# Fitting an antibody to human PPT2

The starting design is an antibody Fv, the paired variable domains of a heavy chain (HC) and a light chain (LC), and it finds no convincing seat on its target, the human lysosomal thioesterase PPT2. All structures and binding effects here are computed, not measured.

PPT2: SYKPVIVVHGLFDSSYSFRHLLEYINETHPGTVVTVLDLFDGRESLRPLWEQVQGFREAVVPIMAKAPQGVHLICYSQGGLVCRALLSVMDDHNVDSFISLSSPQMGQYGDTDYLKWLFPTSMRSNLYRICYSPWGQEFSICNYWHDPHHDDLYLNASSFLALINGERDHPNATVWRKNFLRVGHLVLIGGPDDGVITPWQSSFFGFYDANETVLEMEEQLVYLRDSFGLKTLLARGAIVRCPMAGISHTAWHSNRTLYETCIEPWLS

Starting antibody: VH: QVQLVQSGAEVKKPGSSVKVSCKASGGTFSNYAISWVRQAPGQGLEYLGYIIPEYGTANYNEKFKGRVTITADKSTSTAYMELSSLRSEDTAVYYCARLSQWFEGRPYSFDYWGQGTMVTVSS VL: DVVMTQSPLSLPVTLGQPASISCRSSQSLVHSDGNTYLYWFQQRPGQSPRRLIYKVSNRDSGVPDRFSGSGSGTDFTLKISRVEAEDVGVYYCMQGTYWPPTFGQGTKLEIK

Co-folded model of the target and the binder:
Amino acid sequence: SYKPVIVVHGLFDSSYSFRHLLEYINETHPGTVVTVLDLFDGRESLRPLWEQVQGFREAVVPIMAKAPQGVHLICYSQGGLVCRALLSVMDDHNVDSFISLSSPQMGQYGDTDYLKWLFPTSMRSNLYRICYSPWGQEFSICNYWHDPHHDDLYLNASSFLALINGERDHPNATVWRKNFLRVGHLVLIGGPDDGVITPWQSSFFGFYDANETVLEMEEQLVYLRDSFGLKTLLARGAIVRCPMAGISHTAWHSNRTLYETCIEPWLS
Amino acid sequence: QVQLVQSGAEVKKPGSSVKVSCKASGGTFSNYAISWVRQAPGQGLEYLGYIIPEYGTANYNEKFKGRVTITADKSTSTAYMELSSLRSEDTAVYYCARLSQWFEGRPYSFDYWGQGTMVTVSS
Amino acid sequence: DVVMTQSPLSLPVTLGQPASISCRSSQSLVHSDGNTYLYWFQQRPGQSPRRLIYKVSNRDSGVPDRFSGSGSGTDFTLKISRVEAEDVGVYYCMQGTYWPPTFGQGTKLEIK
């Protein structure tokens, strides 16, 4: 039989968005128990990410307890950050495949419709003034905002991303790294035509330097220092990179070719 | 000072294939999209597709229905465009183009063009 | 595909006089990230195209300040404040908001 699958949605999203993914899993892995977590739906996805992590943790505990052989996580967009933090804070998780579906793992530095809706006069060049404030950090979007031109503010103000990346000292950093390293596989999915994740290479732990040149994962300080285990996972052969062109941000969970190529092989 | 140098002109028969090369020098190669654009004689410009060499991922204009293949060799800083099942209407100058800096996440924001490669398809 | 329509297709201009080229898209070019990916290219006789303007109004390095871009939504304009002999060529607009990128038909600028 197949391991249970837990699905975590993204910003302004809900469990309905995954109906096609559920169909694909049912076709290729019949009998698989798939739970799409219906917490923090819609506007509730703007709540602080640590709050979301706590809520999702409470929801996954009984699912993991019923599956001692392990579970898989499929985590979409903002949900991939929730899941990565979850894997760090749970010393008893039994996740085999962590499938990160176009998630801004190293942060976001792009104007989007929902950012313009929330902050209508702001542009990416000045959003740091809002996001790197205590008020701004109450919004999930700002928890992973990463302005490459204001790295000092990011490092001091980020209440979420800088911590889970090990970019700022935290007493739990060693334990979080140990917990994250218990994952069997880290499957990174994304592509250049996403249109929302900026840079799109954030889904592969790449990000801008101060000149907005993308440095890939292996060039990032957090990788080189192995702050939360990326270098260890890569050396272990546990990181799978599955880039795919031609897929927009809202289509990752409804593209059959993407599912068959990047997701299906990891749902043992 | 990025430079793109393309392979020389080709004359091909209908039904055959052509592979045009585009060698980049004077800058970084792997993270920058290399785009391909063609121009039939006396006509406008038509976009074929791109590749990002670091990821090996490519996207193609659907108009060509699987006839175009775009690849890259990071070790030689060279991109390739192969067009198969050639027809007389494929007679065109084929250009490669790329962006000097990757910002804003759009692969189609190119500013440097190669010199062009004339491909003539005739019986 | 997004259709890009240029006007005029032929533009004879007296040296030193202004020139204006219009570009219209079949749908809004405002991307979900708030940017408008509209570009202008110049192709001088016998040469490869060269980018002049990116994202509607931003002039590339080395492009004379007599070139300016403007517009929004579906309507865009390239202006040359005083046409010089070296400006002869074909000008293309291109959209990069939607896959695949598409070009206008070109506007041939000539000195009359």

Numbering runs sequentially along each chain, and residues without an HC or LC prefix belong to PPT2. Each mutant is built on the template, the best design so far.

## CDR-L1 and the heavy-chain loops

What do LC H31→R and LC S32→Y do in CDR-L1, where neither old residue has a definable partner? Computed binding stays just as poor. Despite the added positive charge and aromatic ring, the antibody's placement remains uncertain, so both changes are dropped.

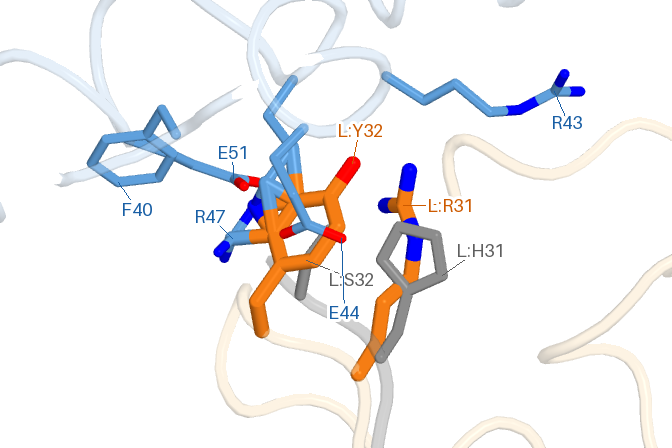
LC H31→R and LC S32→Y with PPT2's F40, R43, E44 and R47, the old binder overlaid on the new pose (old side chains gray, new ones orange, target residues blue). The close-ups each come from a single predicted structure, whose polar contacts are dashed; the text follows the consensus of the predictions, so the two can differ.

How about LC S32→F with HC G105→S in CDR-H3, again with no established contacts to lose? There is no predicted gain. A hydrophobic ring on one loop and a hydroxyl on the other leave the antibody unsettled, and the template stands.

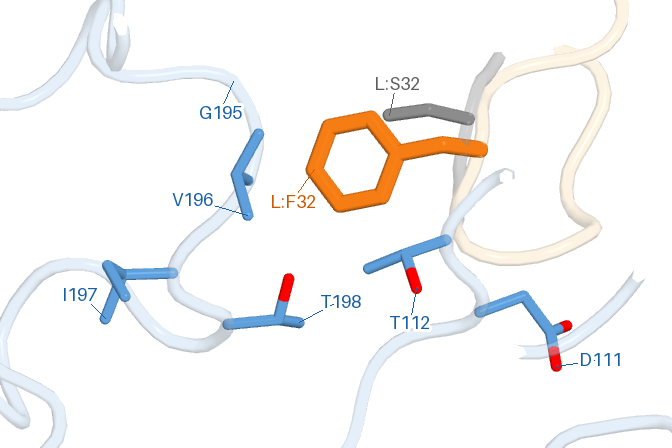
LC S32→F with PPT2's D111, T112 and G195 to T198, the old binder overlaid on the new pose.

Does it matter if HC E54→K reverses a charge in CDR-H2 while LC H31→T shrinks a side chain, both at positions without known partners? Predicted binding is as weak as before. With no dependable complex to inspect, little can be said about why, and neither change is kept.

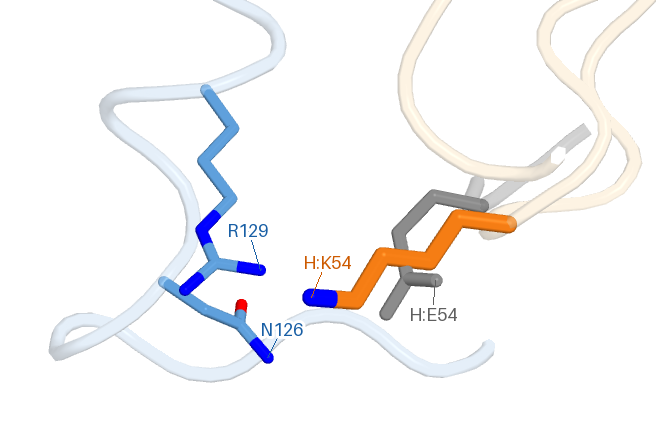
HC E54→K with PPT2's N126 and R129, the old binder overlaid on the new pose.

What if HC G105→S is paired with LC S32→T, modestly enlarging two residues that have no assigned contacts? Computed binding does not budge. The docking is still unreliable, and the starting design remains the template.

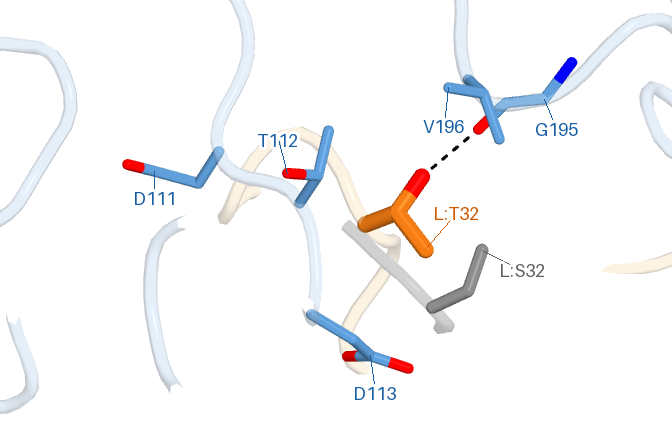
LC S32→T with PPT2's D111 to D113, G195 and V196.

What about HC R106→T, which removes a long, positively charged CDR-H3 side chain with no identifiable partner? The prediction is equally poor, so the arginine stays. A tie between designs that both lack a clear placement says little about a residue's worth.

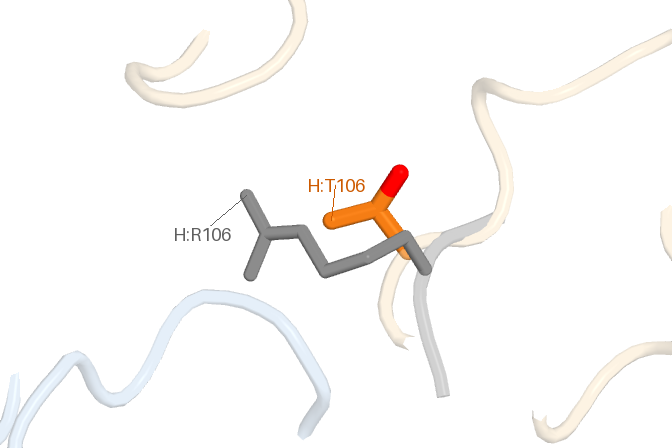
HC R106→T, the old binder overlaid on the new pose, with no target residue near enough to draw.

What comes of shortening two other CDR-H3 residues without defined contacts, through HC L99→G and HC E104→D? Computed binding goes up sharply, and this mutant becomes the template. The antibody now takes a definite position on PPT2, yet neither new residue touches it consistently, so their contacts do not explain the gain. Glycine's flexibility or aspartate's shorter reach may let the loop adopt a better-fitting shape, but the two effects cannot be separated.

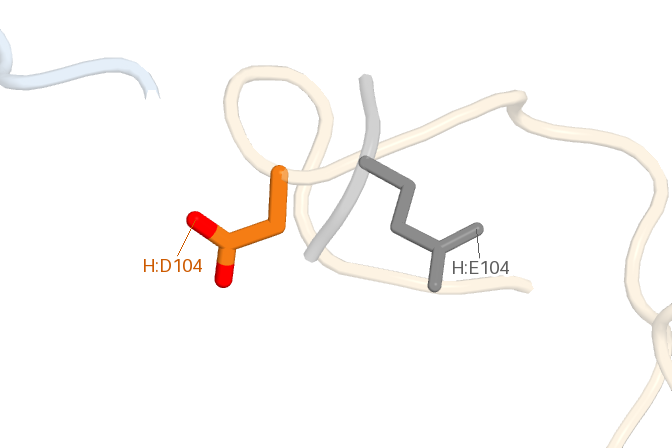
HC E104→D, the old binder overlaid on the new pose, with no target residue near enough to draw.

## CDR-L1 beside PPT2's P192 loop

LC H31 now hydrogen-bonds to the backbone of P192, so what does LC H31→R do alone? It is predicted to be harmless but no better, and is not kept. The arginine bonds to the backbones of P192 and D193 and rests against D193. Elsewhere, HC W102 trades F204 for P192, M244 and A245, while HC Y55 leaves R241 and HC T57 stops packing against P243. These gains and losses may simply cancel.

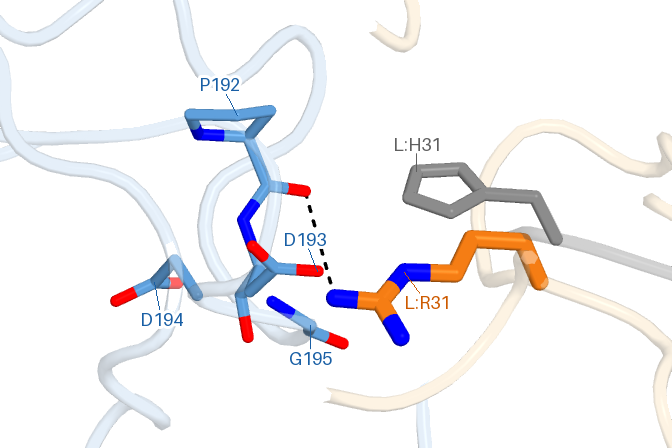
LC H31→R with PPT2's P192 to G195.

And how does LC H31→R fare with LC S32→Y on this template, where the histidine holds P192 and the serine grazes G195 and T198? The result is a large predicted loss, and the pair is discarded. The antibody no longer has a reliable placement. Since the arginine alone is tolerated, the tyrosine is the likely cause, at least in this pairing, perhaps because its ring cannot fit where the serine sits.

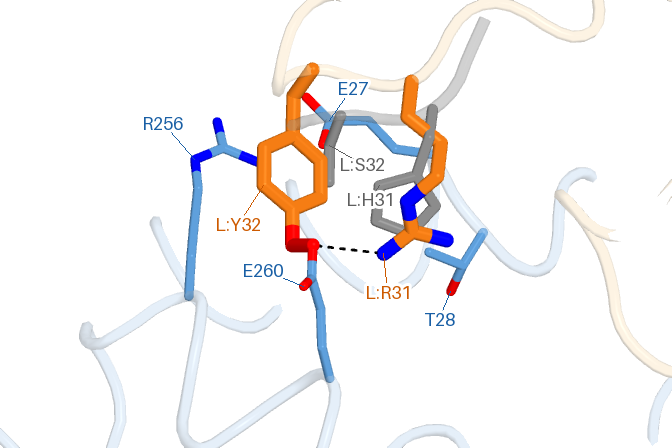
LC H31→R and LC S32→Y with PPT2's E27, T28, R256 and E260, the old binder overlaid on the new pose.

## CDR-H1 and CDR-H3

What happens with HC A33→Y in CDR-H1, where the alanine makes no lasting contact? This change is predicted to be very helpful, and it joins the template. The tyrosine lies against A245, and HC W102 picks up a contact with R241. The ring probably fills space that a methyl group cannot span, and the small side chain of A245 would leave it room to approach.

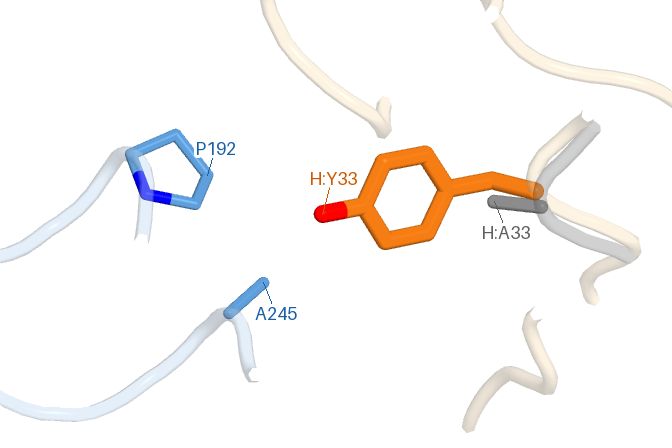
HC A33→Y with PPT2's P192 and A245.

In CDR-H3, HC G99 has no regular partner and HC G105 only brushes P192 and W200, so what follows from HC G99→S with HC G105→T? Computed binding holds about level, and the template is unchanged. HC T105 forms a backbone hydrogen bond to W200, and HC Y108 settles against D193. However, HC T57 loses touch with M244 and T261, and HC F103 no longer packs against Q201, which may offset the additions.

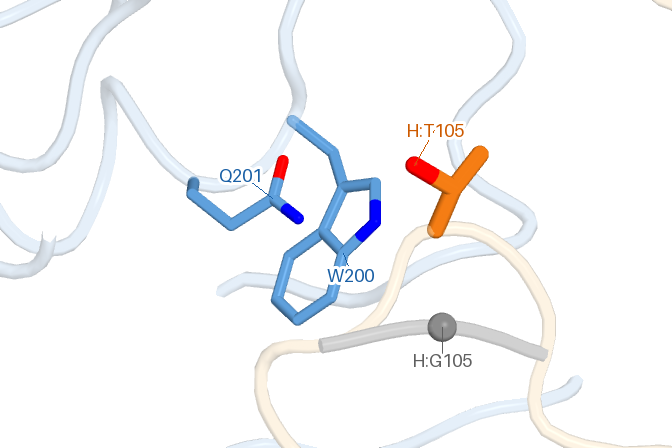
HC G105→T with PPT2's W200 and Q201.

What of HC Q101→K, HC G105→S and LC T97→S together? The glutamine has no stable contact, the glycine skims P192 and W200, and the threonine, in CDR-L3, just reaches D193. The trio is predicted to be harmless, without real benefit, and is set aside. HC S105 makes the backbone hydrogen bond to W200, HC K101 finds no lasting partner, and LC S97 remains at the fringe of D193. The bond to W200 seems insufficient here to shift the balance.

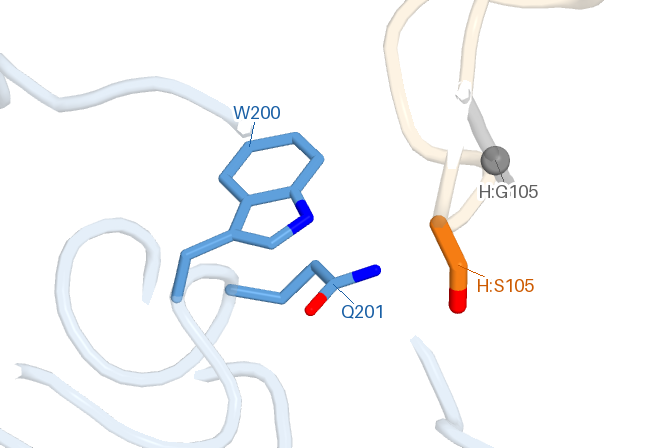
HC G105→S with PPT2's W200 and Q201.

Starting from the same unengaged glutamine and lightly touching glycine, how do HC Q101→R and HC G105→T perform? They bring a clear predicted gain, and both enter the template. HC R101 forms a salt bridge with E216 and HC T105 makes the backbone bond to W200, although HC W102 gives up its own contact with W200.

The salt bridge is a plausible explanation, since the W200 bond also appears in mutants with no predicted gain. Arginine's longer reach and broad charged tip may engage E216 where lysine does not. Still, neither change is tested alone, so the credit belongs to the pair.

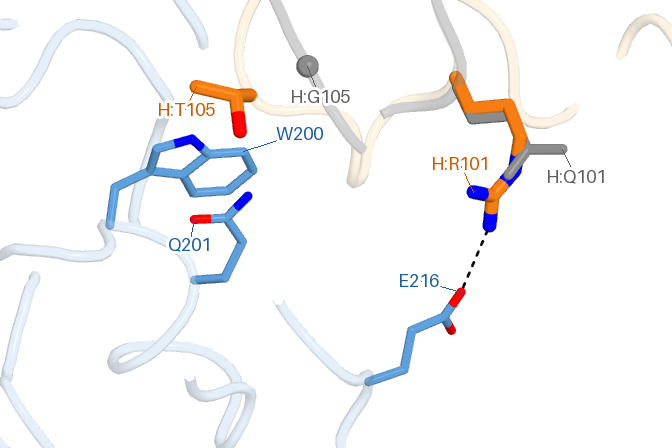
HC Q101→R and HC G105→T with PPT2's W200, Q201 and E216.

## Around CDR-H2 and PPT2's R241 strand

What is the effect of three hydrophobic replacements, HC Y55→I, HC T57→V and HC P107→M? The tyrosine leans on R241 and P243, the threonine lies along C242 to M244 and hydrogen-bonds to the P243 backbone, and the proline, in CDR-H3, rests on P192. Computed binding goes down steeply, so the template stays.

HC I55 retains only P243, HC V57 touches C242 and T261 without the hydrogen bond, and HC M107 still meets P192. Packing also disappears between HC Y33 and A245, HC I52 and P243, and HC F103 and L215. New hydrogen bonds, from HC K65 to T257 and LC H31 to the P192 backbone, evidently do not compensate. Losing the tyrosine's ring and threonine's hydroxyl may loosen the hold on the strand, though removing proline could also reshape CDR-H3.

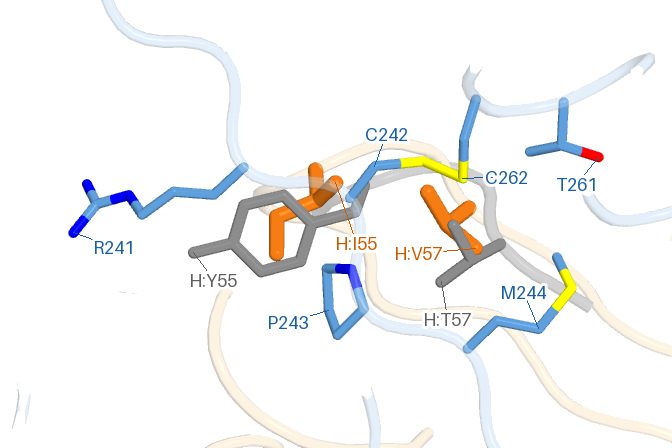
HC Y55→I and HC T57→V with PPT2's R241 to M244, T261 and C262.

HC A58 makes only glancing contact with M244 and T257, so does HC A58→L alter anything? The change is predicted to be harmless, with no advantage, and the alanine is retained. Leucine touches the same residues just as lightly, while HC R106 adds packing against P192. The extra bulk apparently finds no pocket to fill.

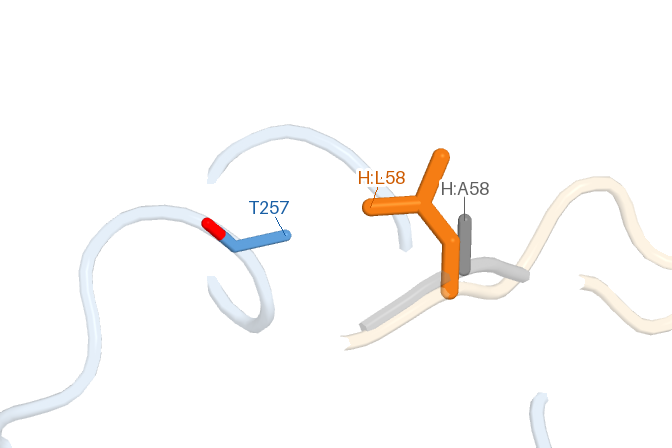
HC A58→L with PPT2's T257.

## The whole interface

The best design carries HC A33→Y, HC L99→G, HC Q101→R, HC E104→D and HC G105→T, with the light chain unchanged. Its interface is confidently modelled, and its predicted binding is far better than that of the start.

Its sequence: VH: QVQLVQSGAEVKKPGSSVKVSCKASGGTFSNYYISWVRQAPGQGLEYLGYIIPEYGTANYNEKFKGRVTITADKSTSTAYMELSSLRSEDTAVYYCARGSRWFDTRPYSFDYWGQGTMVTVSS VL: DVVMTQSPLSLPVTLGQPASISCRSSQSLVHSDGNTYLYWFQQRPGQSPRRLIYKVSNRDSGVPDRFSGSGSGTDFTLKISRVEAEDVGVYYCMQGTYWPPTFGQGTKLEIK

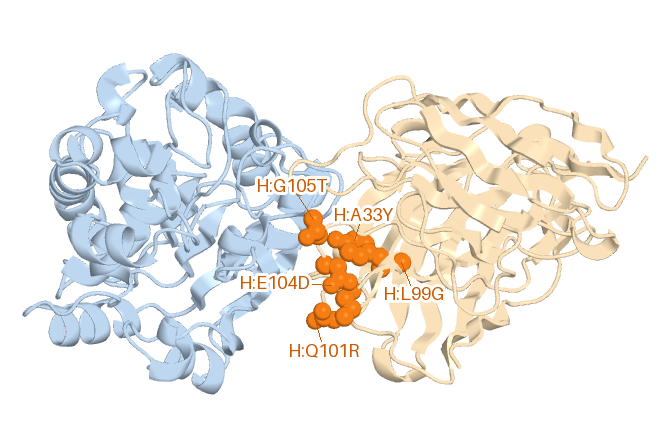
The final complex, with PPT2 pale blue, the antibody pale orange and side chains that differ from the start as orange spheres.

The predictions favor an interface led by the heavy chain. Along PPT2's R241 to A245, they favor aromatic and hydrophobic packing: HC Y33 and HC Y50 on A245, HC I52 on P243, and HC Y55 and HC W102 on R241 and P243, with the tryptophan also reaching F204. The accessible backbone there suits polar partners, supplied by HC Y50, HC T57 and HC N59.

In CDR-H3, they favor arginines facing acids, with HC R101 at E216 and HC R106 at D193. The ring of HC F103 covers Q201 and V214 to E216, HC T105 bonds to W200, and HC P107 sits on P192. HC Y108 hydrogen-bonds to D193, while LC W99 lies against D193 and G246. The shorter pair HC G99 and HC D104 appears to help indirectly.

The predictions argue against tyrosine at LC 32, at least beside LC R31, and against replacing HC Y55, HC T57 and HC P107 together with aliphatic side chains. Added bulk looks most useful where it reaches a partner without disturbing the contacts already in place.